Scientist: Which surface does this antibody Fv cover? Its target is a helix-turn-helix domain-containing protein from Sphingomonadales.

Target sequence: MPPRSGHPLHEANLPEPISMRINDACRFTGISRSTLYLLIASGDIEIIKLGASTLVVTESLRRFVNEKRRRAS

Starting Fv: VH: EVQLQQSGVELVRAGSSVKMSCKASGYTFTDYLMNWVKQRPGQGLEWIGYNNPRRGFIAYNEKFKGKTTLTVDKSSSTAYMQLRSLTSEDSAVYFCARSLIAERGLAMDYWGQGTTLTVSS VL: DIQMTQIPSSLSASLGDRVSISCRASQDLYNIVNWYQQKPDGTIKLLIYFASKLASGVPSRFSGSGSGTDYSLTISNLEQEDIATYFCQQVYLQPWTFGGGTKLEIK

Modelled complex:
């Protein structure tokens, strides 16, 4: 049984974000910051510019990782 | 044996267009970017752009937008660059070069032999 | 555009020498810098990627270093085959730009 008494529920119940900041994308995928920038530069990872902020499209991260898994088999 | 074999020397008149080719062999064409680089005599290297054949994504140096069109034919593993409205400033050697994967810095590890373009007035 | 200032523009050295070529960027590159060798016949090959990592098949007398805005290529124990023009390249921000080149000659 999960520890329910005295503990809040896990924040993992939140829906998956449509996009995320670079640091979060690194944590989400395990990809280094410099490699992620290069994947953005090559067009393999999609971004959205919002003023000075750069947001990484979550679906492009999933697509990239999934394609790497299939090619590695 | 990775090879990038470029089309031969081009001598063309000002105002016309030219399309040069870069045929890749020895690797999976869609796994790497294909870049184009210009070198005028006695000058350095100038990045024109790339095609990402897996994504169908193309990036251009803004300086060359409107001058160049980059395409690929995945079935023949061939990249193409068309230059239009040619002037004497377009006379140069043009290289194709593949980029390594992002983990290797997108570094251009194999280069074609270059195509020499001479534009006459 | 990111400016890549490469110095010196030309360099004359003796066999066995240790030489260094400098590349300074107009902004931080986060080590996303590559180095290339162009032989006199015009052929180009990769030497160094990610500022300091040796490309496959490149002799260990080549090394790269630097961070931030300042990067360098060092050739130890200079050999006749090292006669070439050397270029740095940034891949951090498009348009990707090269340094102006360093022509190395053996005296």
């Amino acid at each position: 049984m999960p520890p329910r008494s005295g503990h809040p529920l896990h924040e993992a119940n939140l829906p998956e974000p449509i996009s995320m900041r670079i640091n979060d994308a690194c944590r989400f995928t395990g990809i280094s910051r410099s490699t992620l920038y290069l994947l953005i530069a090559s067009g393999d990872i999609e971004i959205i510019k919002l003023g000075a902020s750069t947001l990484v499209v979550t679906e492009s991260l999933r697509r990239f990782v999934n394609e790497k898994r299939r090619r590695a088999s | 044996e990775v090879q990038l074999q470029q089309s031969g020397v081009e001598l063309v008149r000002a105002g016309s267009s030219v399309k040069m080719s870069c045929k890749a062999s020895g690797y999976t064409f869609t796994d790497y970017l294909m870049n184009w680089v210009k070198q005028r005599p006695g000058q350095g290297l100038e990045w024109i752009g790339y095609n990402n054949p897996r994504r169908g994504f193309i990036a251009y140096n803004e300086k060359f937008k409107g001058k160049t069109t980059l395409t690929v034919d995945k079935s023949s593993s061939t990249a193409y660059m068309q230059l239009r409205s040619l002037t004497s400033e377009d006379s140069a050697v043009y290289f194709c070069a593949r980029s390594l994967i992002a983990e290797r810095g997108l570094a251009m590890d194999y280069w074609g032999q270059g195509t020499t373009l001479t534009v006459s007035s | 555009d990111i400016q890549m200032t490469q110095i010196p523009s030309s360099l004359s050295a003796s066999l066995g020498d240790r030489v260094s070529i400098s590349c300074r960027a107009s902004q931080d590159l986060y080590n996303i810098v590559n180095w290339y060798q162009q032989k006199p016949d015009g052929t180009i090959k990769l030497l160094i990627y990610f500022a300091s990592k040796l490309a496959s098949g490149v002799p260990s007398r080549f090394s790269g270093s630097g961070s931030g805005t300042d990067y360098s290529l060092t050739i130890s124990n200079l050999e006749q085959e090292d006669i070439a023009t050397y270029f740095c390249q940034q891949v951090y921000l498009q348009p990707w730009t090269f340094g102006g080149g360093t022509k190395l000659e053996i005296k």

Colleague: It covers a helical face from target Ser34 to Ser42, the following loop at Gly43 and Asp44, and charged residues on another helix. Every structure, outcome and binding effect here is predicted by computation, with nothing measured. HC and LC mark the antibody's heavy and light chains, each numbered sequentially; residues without a chain label are the target's.

Scientist: The first step combines HC N52G, HC F57Y and LC V91I. HC Asn52 hydrogen-bonds to the Ser42 backbone, HC Phe57 rests on Gly43, and LC Val91 touches Leu38. What happens?

Colleague: The calculation strongly disfavors it against the parent, meaning the best design so far. No reliable pose emerges. Losing the asparagine's hydrogen bond may hurt, but the three effects cannot be separated.

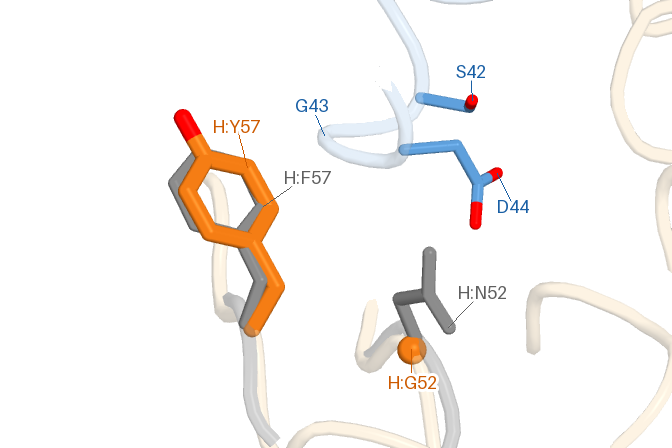
HC F57Y and HC N52G are overlaid on the parent's pose near Ser42, Gly43 and Asp44, with old side chains gray, new ones orange and target residues blue. Only one of the repeated predictions is pictured each time, with dashes for its possible hydrogen bonds; the discussion ignores those that don't recur across predictions.

Scientist: What about HC Y50F, HC F57L and LC I32G? HC Tyr50 hydrogen-bonds to the Ala41 and Ser42 backbone, HC Phe57 covers Gly43, and LC Ile32 meets Ser34 and Leu38.

Colleague: The calculation is about indifferent, so the parent stays. HC Phe50 still touches Ser42 without the hydrogen bonds, and HC Leu57 covers Gly43. LC Gly32 makes no lasting contact, and LC Val91 leaves Leu38. The contacts don't explain why these losses cost so little.

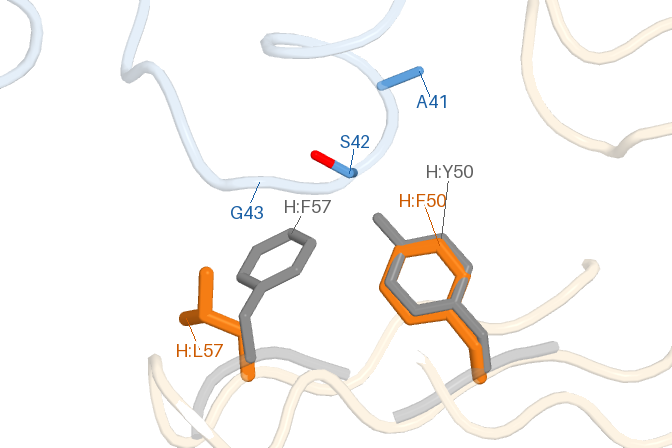
HC Y50F and HC F57L are shown beside Ala41, Ser42 and Gly43.

Scientist: Next come HC G105W and LC I32M. The glycine grazes Leu38, while the isoleucine lies against Ser34 and Leu38.

Colleague: The pair is heavily disfavored, and its placement is uncertain. Tryptophan may be too bulky beside Leu38, though methionine could contribute.

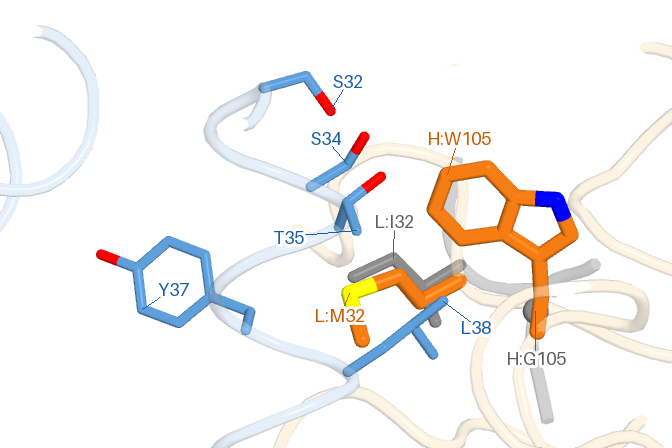
LC I32M and HC G105W appear near Ser34, Thr35, Tyr37 and Leu38.

Scientist: And HC A102I with HC L106M? Both sit in CDR-H3, the alanine against Leu38 and Leu39, the leucine against Leu38 and Ser42.

Colleague: They are strongly disfavored, with no dependable pose. Both remain hydrophobic, so I suspect a problem of shape.

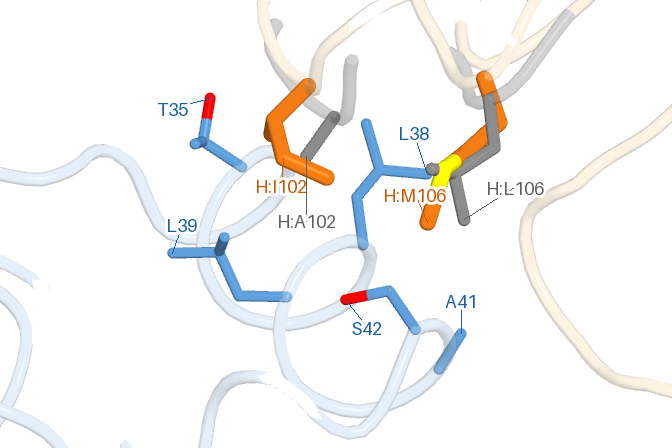
HC A102I and HC L106M are drawn with Thr35, Leu38, Leu39, Ala41 and Ser42.

Scientist: How does HC A102V fare alone, at that same contact with Leu38 and Leu39?

Colleague: It is disfavored by the calculation and cannot be placed confidently. Valine's branch next to the backbone may be awkward to accommodate in this parent.

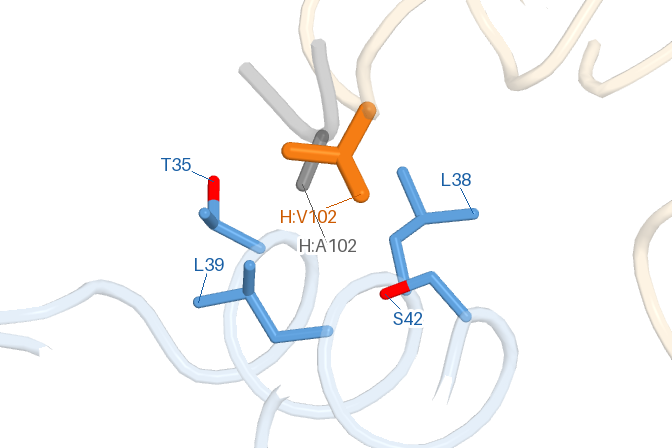
HC A102V is shown with Thr35, Leu38, Leu39 and Ser42.

Scientist: What of HC G105S, replacing the glycine that brushes Leu38?

Colleague: It is disfavored by a wide margin, leaving no trustworthy pose. Since even serine is costly, the loop may need glycine's backbone freedom or lack room for a side chain.

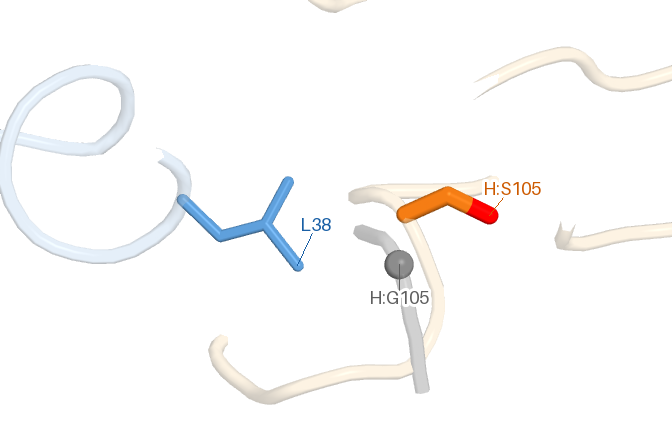
HC G105S appears beside Leu38.

Scientist: Now LC Y30L and LC W96F. The tyrosine in CDR-L1 has no stable contact, and the tryptophan in CDR-L3 only skims Ala41.

Colleague: This step is favored by the calculation and becomes the parent. LC Leu30 lies against Arg33, Ser34 and Tyr37, and LC Phe96 against Ala41. HC Tyr50 and HC Leu106 also reach Ala41, and HC Tyr50 adds a hydrogen bond to the Gly43 backbone, although LC Val91 loses Leu38. The smaller hydrophobic pair may let the helix settle closer.

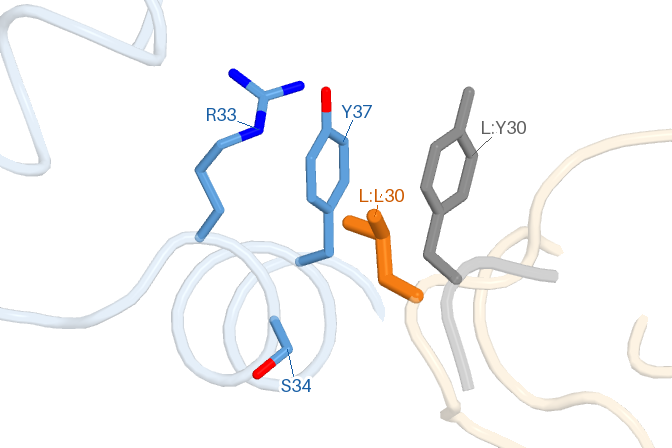
LC Y30L is drawn with Arg33, Ser34 and Tyr37.

Scientist: What follows from HC A102M with LC F50Y? The alanine touches Leu38 and Leu39, and the phenylalanine touches Leu38.

Colleague: The calculation strongly disfavors them and gives no convincing pose. Either methionine's length or tyrosine's polar hydroxyl might disturb this nonpolar patch.

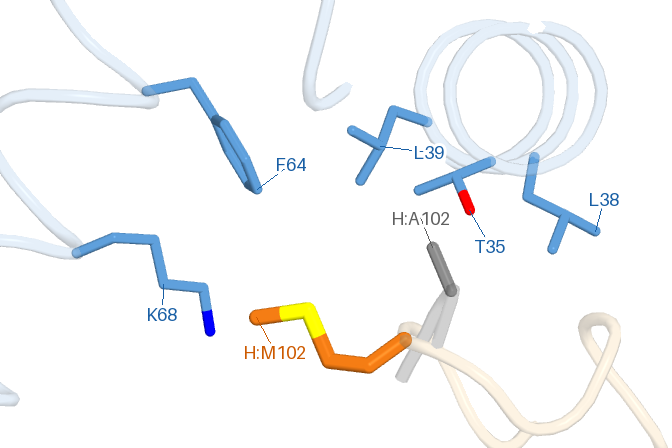
HC A102M is shown with Thr35, Leu38, Leu39, Phe64 and Lys68.

Scientist: And LC Q94H? That CDR-L3 glutamine hydrogen-bonds to the Ala41 backbone.

Colleague: The substitution is favored and carried forward. Histidine keeps the hydrogen bond and also packs against Ala41. Its flat ring probably helps by covering that small residue while still offering a donor.

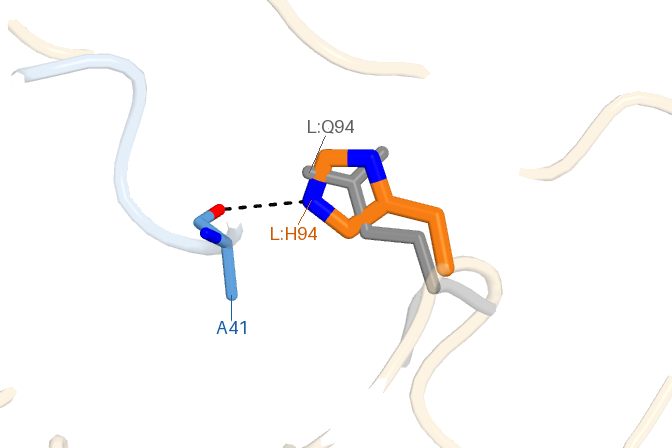
LC Q94H appears next to Ala41.

Scientist: Take HC Y50F with LC Y92W. HC Tyr50 now hydrogen-bonds to the backbone of Ala41, Ser42 and Gly43, and LC Tyr92 leans on Tyr37.

Colleague: The calculation disfavors this pair. HC Phe50 keeps its packing but loses those bonds, while LC Trp92 stays on Tyr37. HC Phe57 gains Ser42, but HC Leu106 loses Ala41, and LC Leu30 loses Arg33 and Tyr37. The missing hydroxyl may matter here, though an earlier combination tolerated its loss; alternatively, tryptophan may displace LC Leu30.

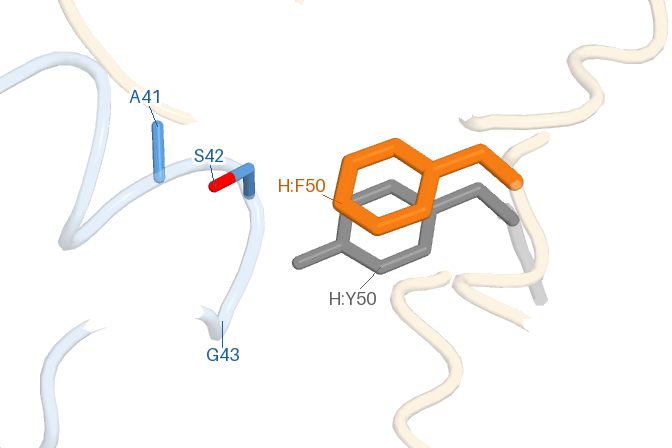
HC Y50F is drawn beside Ala41, Ser42 and Gly43.

Scientist: What does HC L106F do? The leucine sits among Leu38, Ala41 and Ser42.

Colleague: It is sharply disfavored, and the pose becomes unreliable. A rigid aromatic ring is probably too large for that space.

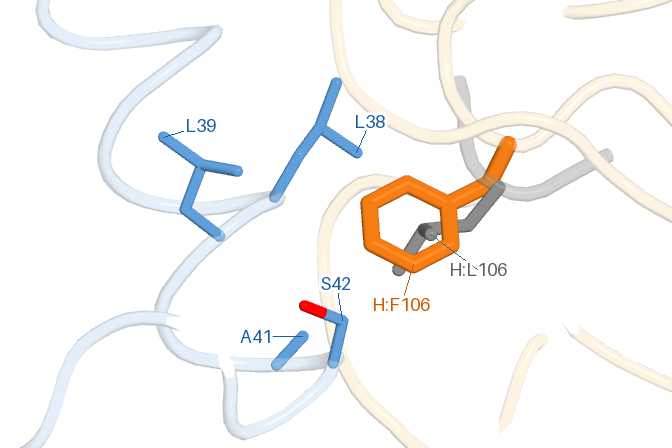
HC L106F is shown with Leu38, Leu39, Ala41 and Ser42.

Scientist: Next are HC Y32H, HC A102V and LC Y92L. HC Tyr32 has no persistent contact, HC Ala102 meets Leu38 and Leu39, and LC Tyr92 meets Tyr37.

Colleague: The calculation favors the trio, which becomes the parent. HC His32 makes no lasting contact, while HC Val102 and LC Leu92 keep their predecessors' partners. LC Leu93 gains Tyr37 and LC Leu30 picks up Ser34, but the salt bridges from HC Asp31 to Arg71 and HC Glu103 to Lys68 disappear. Better packing may outweigh them. Valine alone is disfavored in the starting design, so either its surroundings matter or its companions offset a cost.

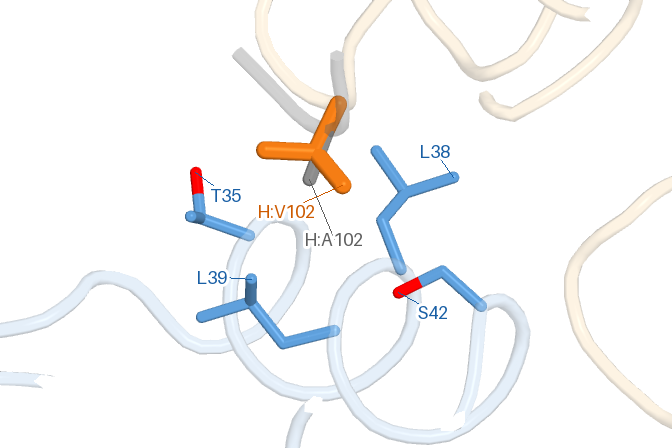
HC A102V appears with Thr35, Leu38, Leu39 and Ser42.

Scientist: How about HC N52D and HC L106A? The asparagine bonds to the Ser42 backbone, and the leucine contacts Leu38, Ala41 and Ser42.

Colleague: They are strongly disfavored, with no pose to rely on. Aspartate lacks asparagine's hydrogen-bond donor, and alanine would likely leave a cavity. Either could be responsible.

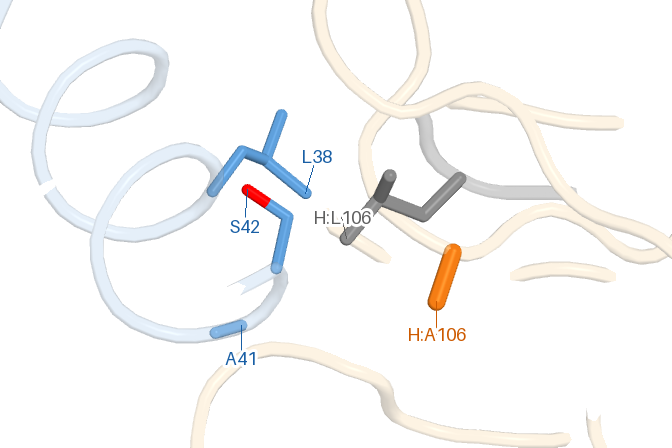
HC L106A is overlaid on the parent's pose near Leu38, Ala41 and Ser42.

Scientist: And LC A55H, at a CDR-L2 alanine with no consistent target contact?

Colleague: It is neither favored nor disfavored, so the parent is kept. Histidine makes no stable contact either, which suggests this position lies outside the interface.

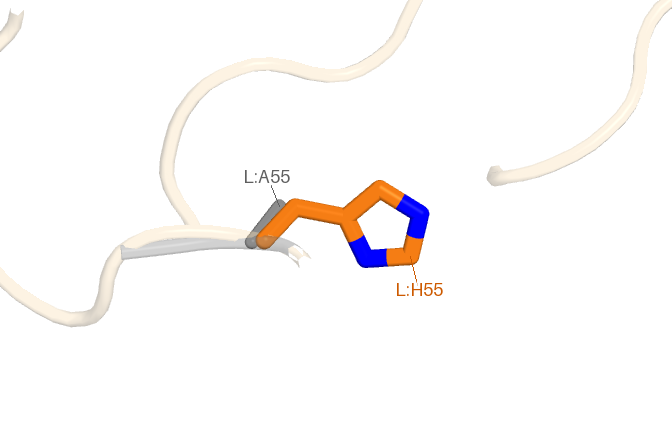
LC A55H is shown with no target residue near enough to draw.

Scientist: What about HC L33Y and HC R55K? The leucine touches Ser42. The arginine rests on Asp44 and forms salt bridges with Asp44 and Glu67, close to the like-charged Arg63.

Colleague: The calculation heavily disfavors them. Yet HC Tyr33 keeps the packing and adds hydrogen bonds to Asp44 and the Ser42 backbone, while HC Lys55 retains both salt bridges, losing only the packing on Asp44. These contacts don't account for so large a penalty.

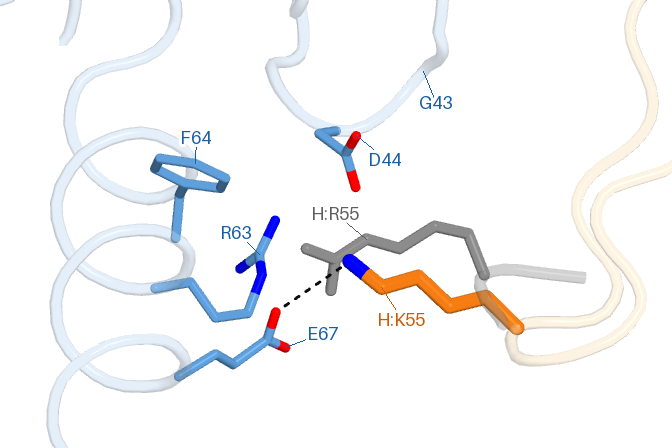
HC R55K is drawn with Gly43, Asp44, Arg63, Phe64 and Glu67.

Scientist: Which design comes out best overall?

Colleague: The one carrying HC Y32H and A102V with LC Y30L, Y92L, Q94H and W96F. The calculation strongly favors it over the start, and its predicted interface is moderately confident.

Its sequence: VH: EVQLQQSGVELVRAGSSVKMSCKASGYTFTDHLMNWVKQRPGQGLEWIGYNNPRRGFIAYNEKFKGKTTLTVDKSSSTAYMQLRSLTSEDSAVYFCARSLIVERGLAMDYWGQGTTLTVSS VL: DIQMTQIPSSLSASLGDRVSISCRASQDLLNIVNWYQQKPDGTIKLLIYFASKLASGVPSRFSGSGSGTDYSLTISNLEQEDIATYFCQQVLLHPFTFGGGTKLEIK

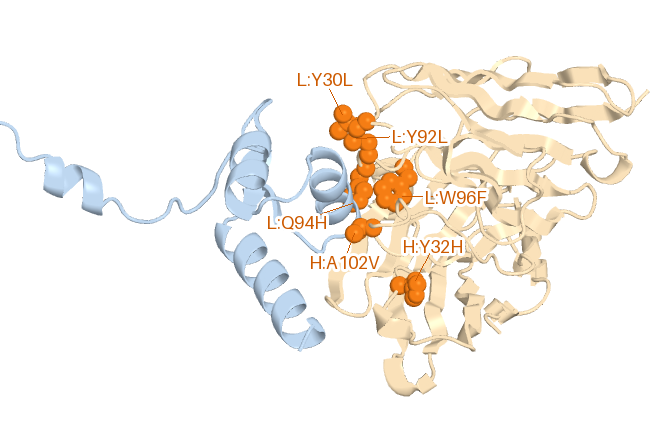
The whole final complex is shown with the target pale blue, the binder pale orange and side chains that differ from the start as orange spheres.

Scientist: So what does this target want from a binder?

Colleague: The predictions favor closely fitted hydrophobic side chains along the helix. That means leucines at LC 30, 92 and 93 around Tyr37, LC Phe96 on Ala41, and HC Leu106, LC Ile32, LC Phe50 and a small residue at HC 102 around Leu38. Several of these arrive together, so their individual value is uncertain.

At the helix end, the favored design offers hydrogen-bond donors to the target backbone through HC Tyr50, HC Asn52 and LC His94. HC Leu33 covers Ser42, and HC Arg55 pairs with Asp44 and Glu67.

The predictions argue most directly against replacing HC Gly105 or putting phenylalanine at HC 106. They also disfavor combinations with anything larger than valine at HC 102, and extra hydrogen bonds do not guarantee better predicted binding.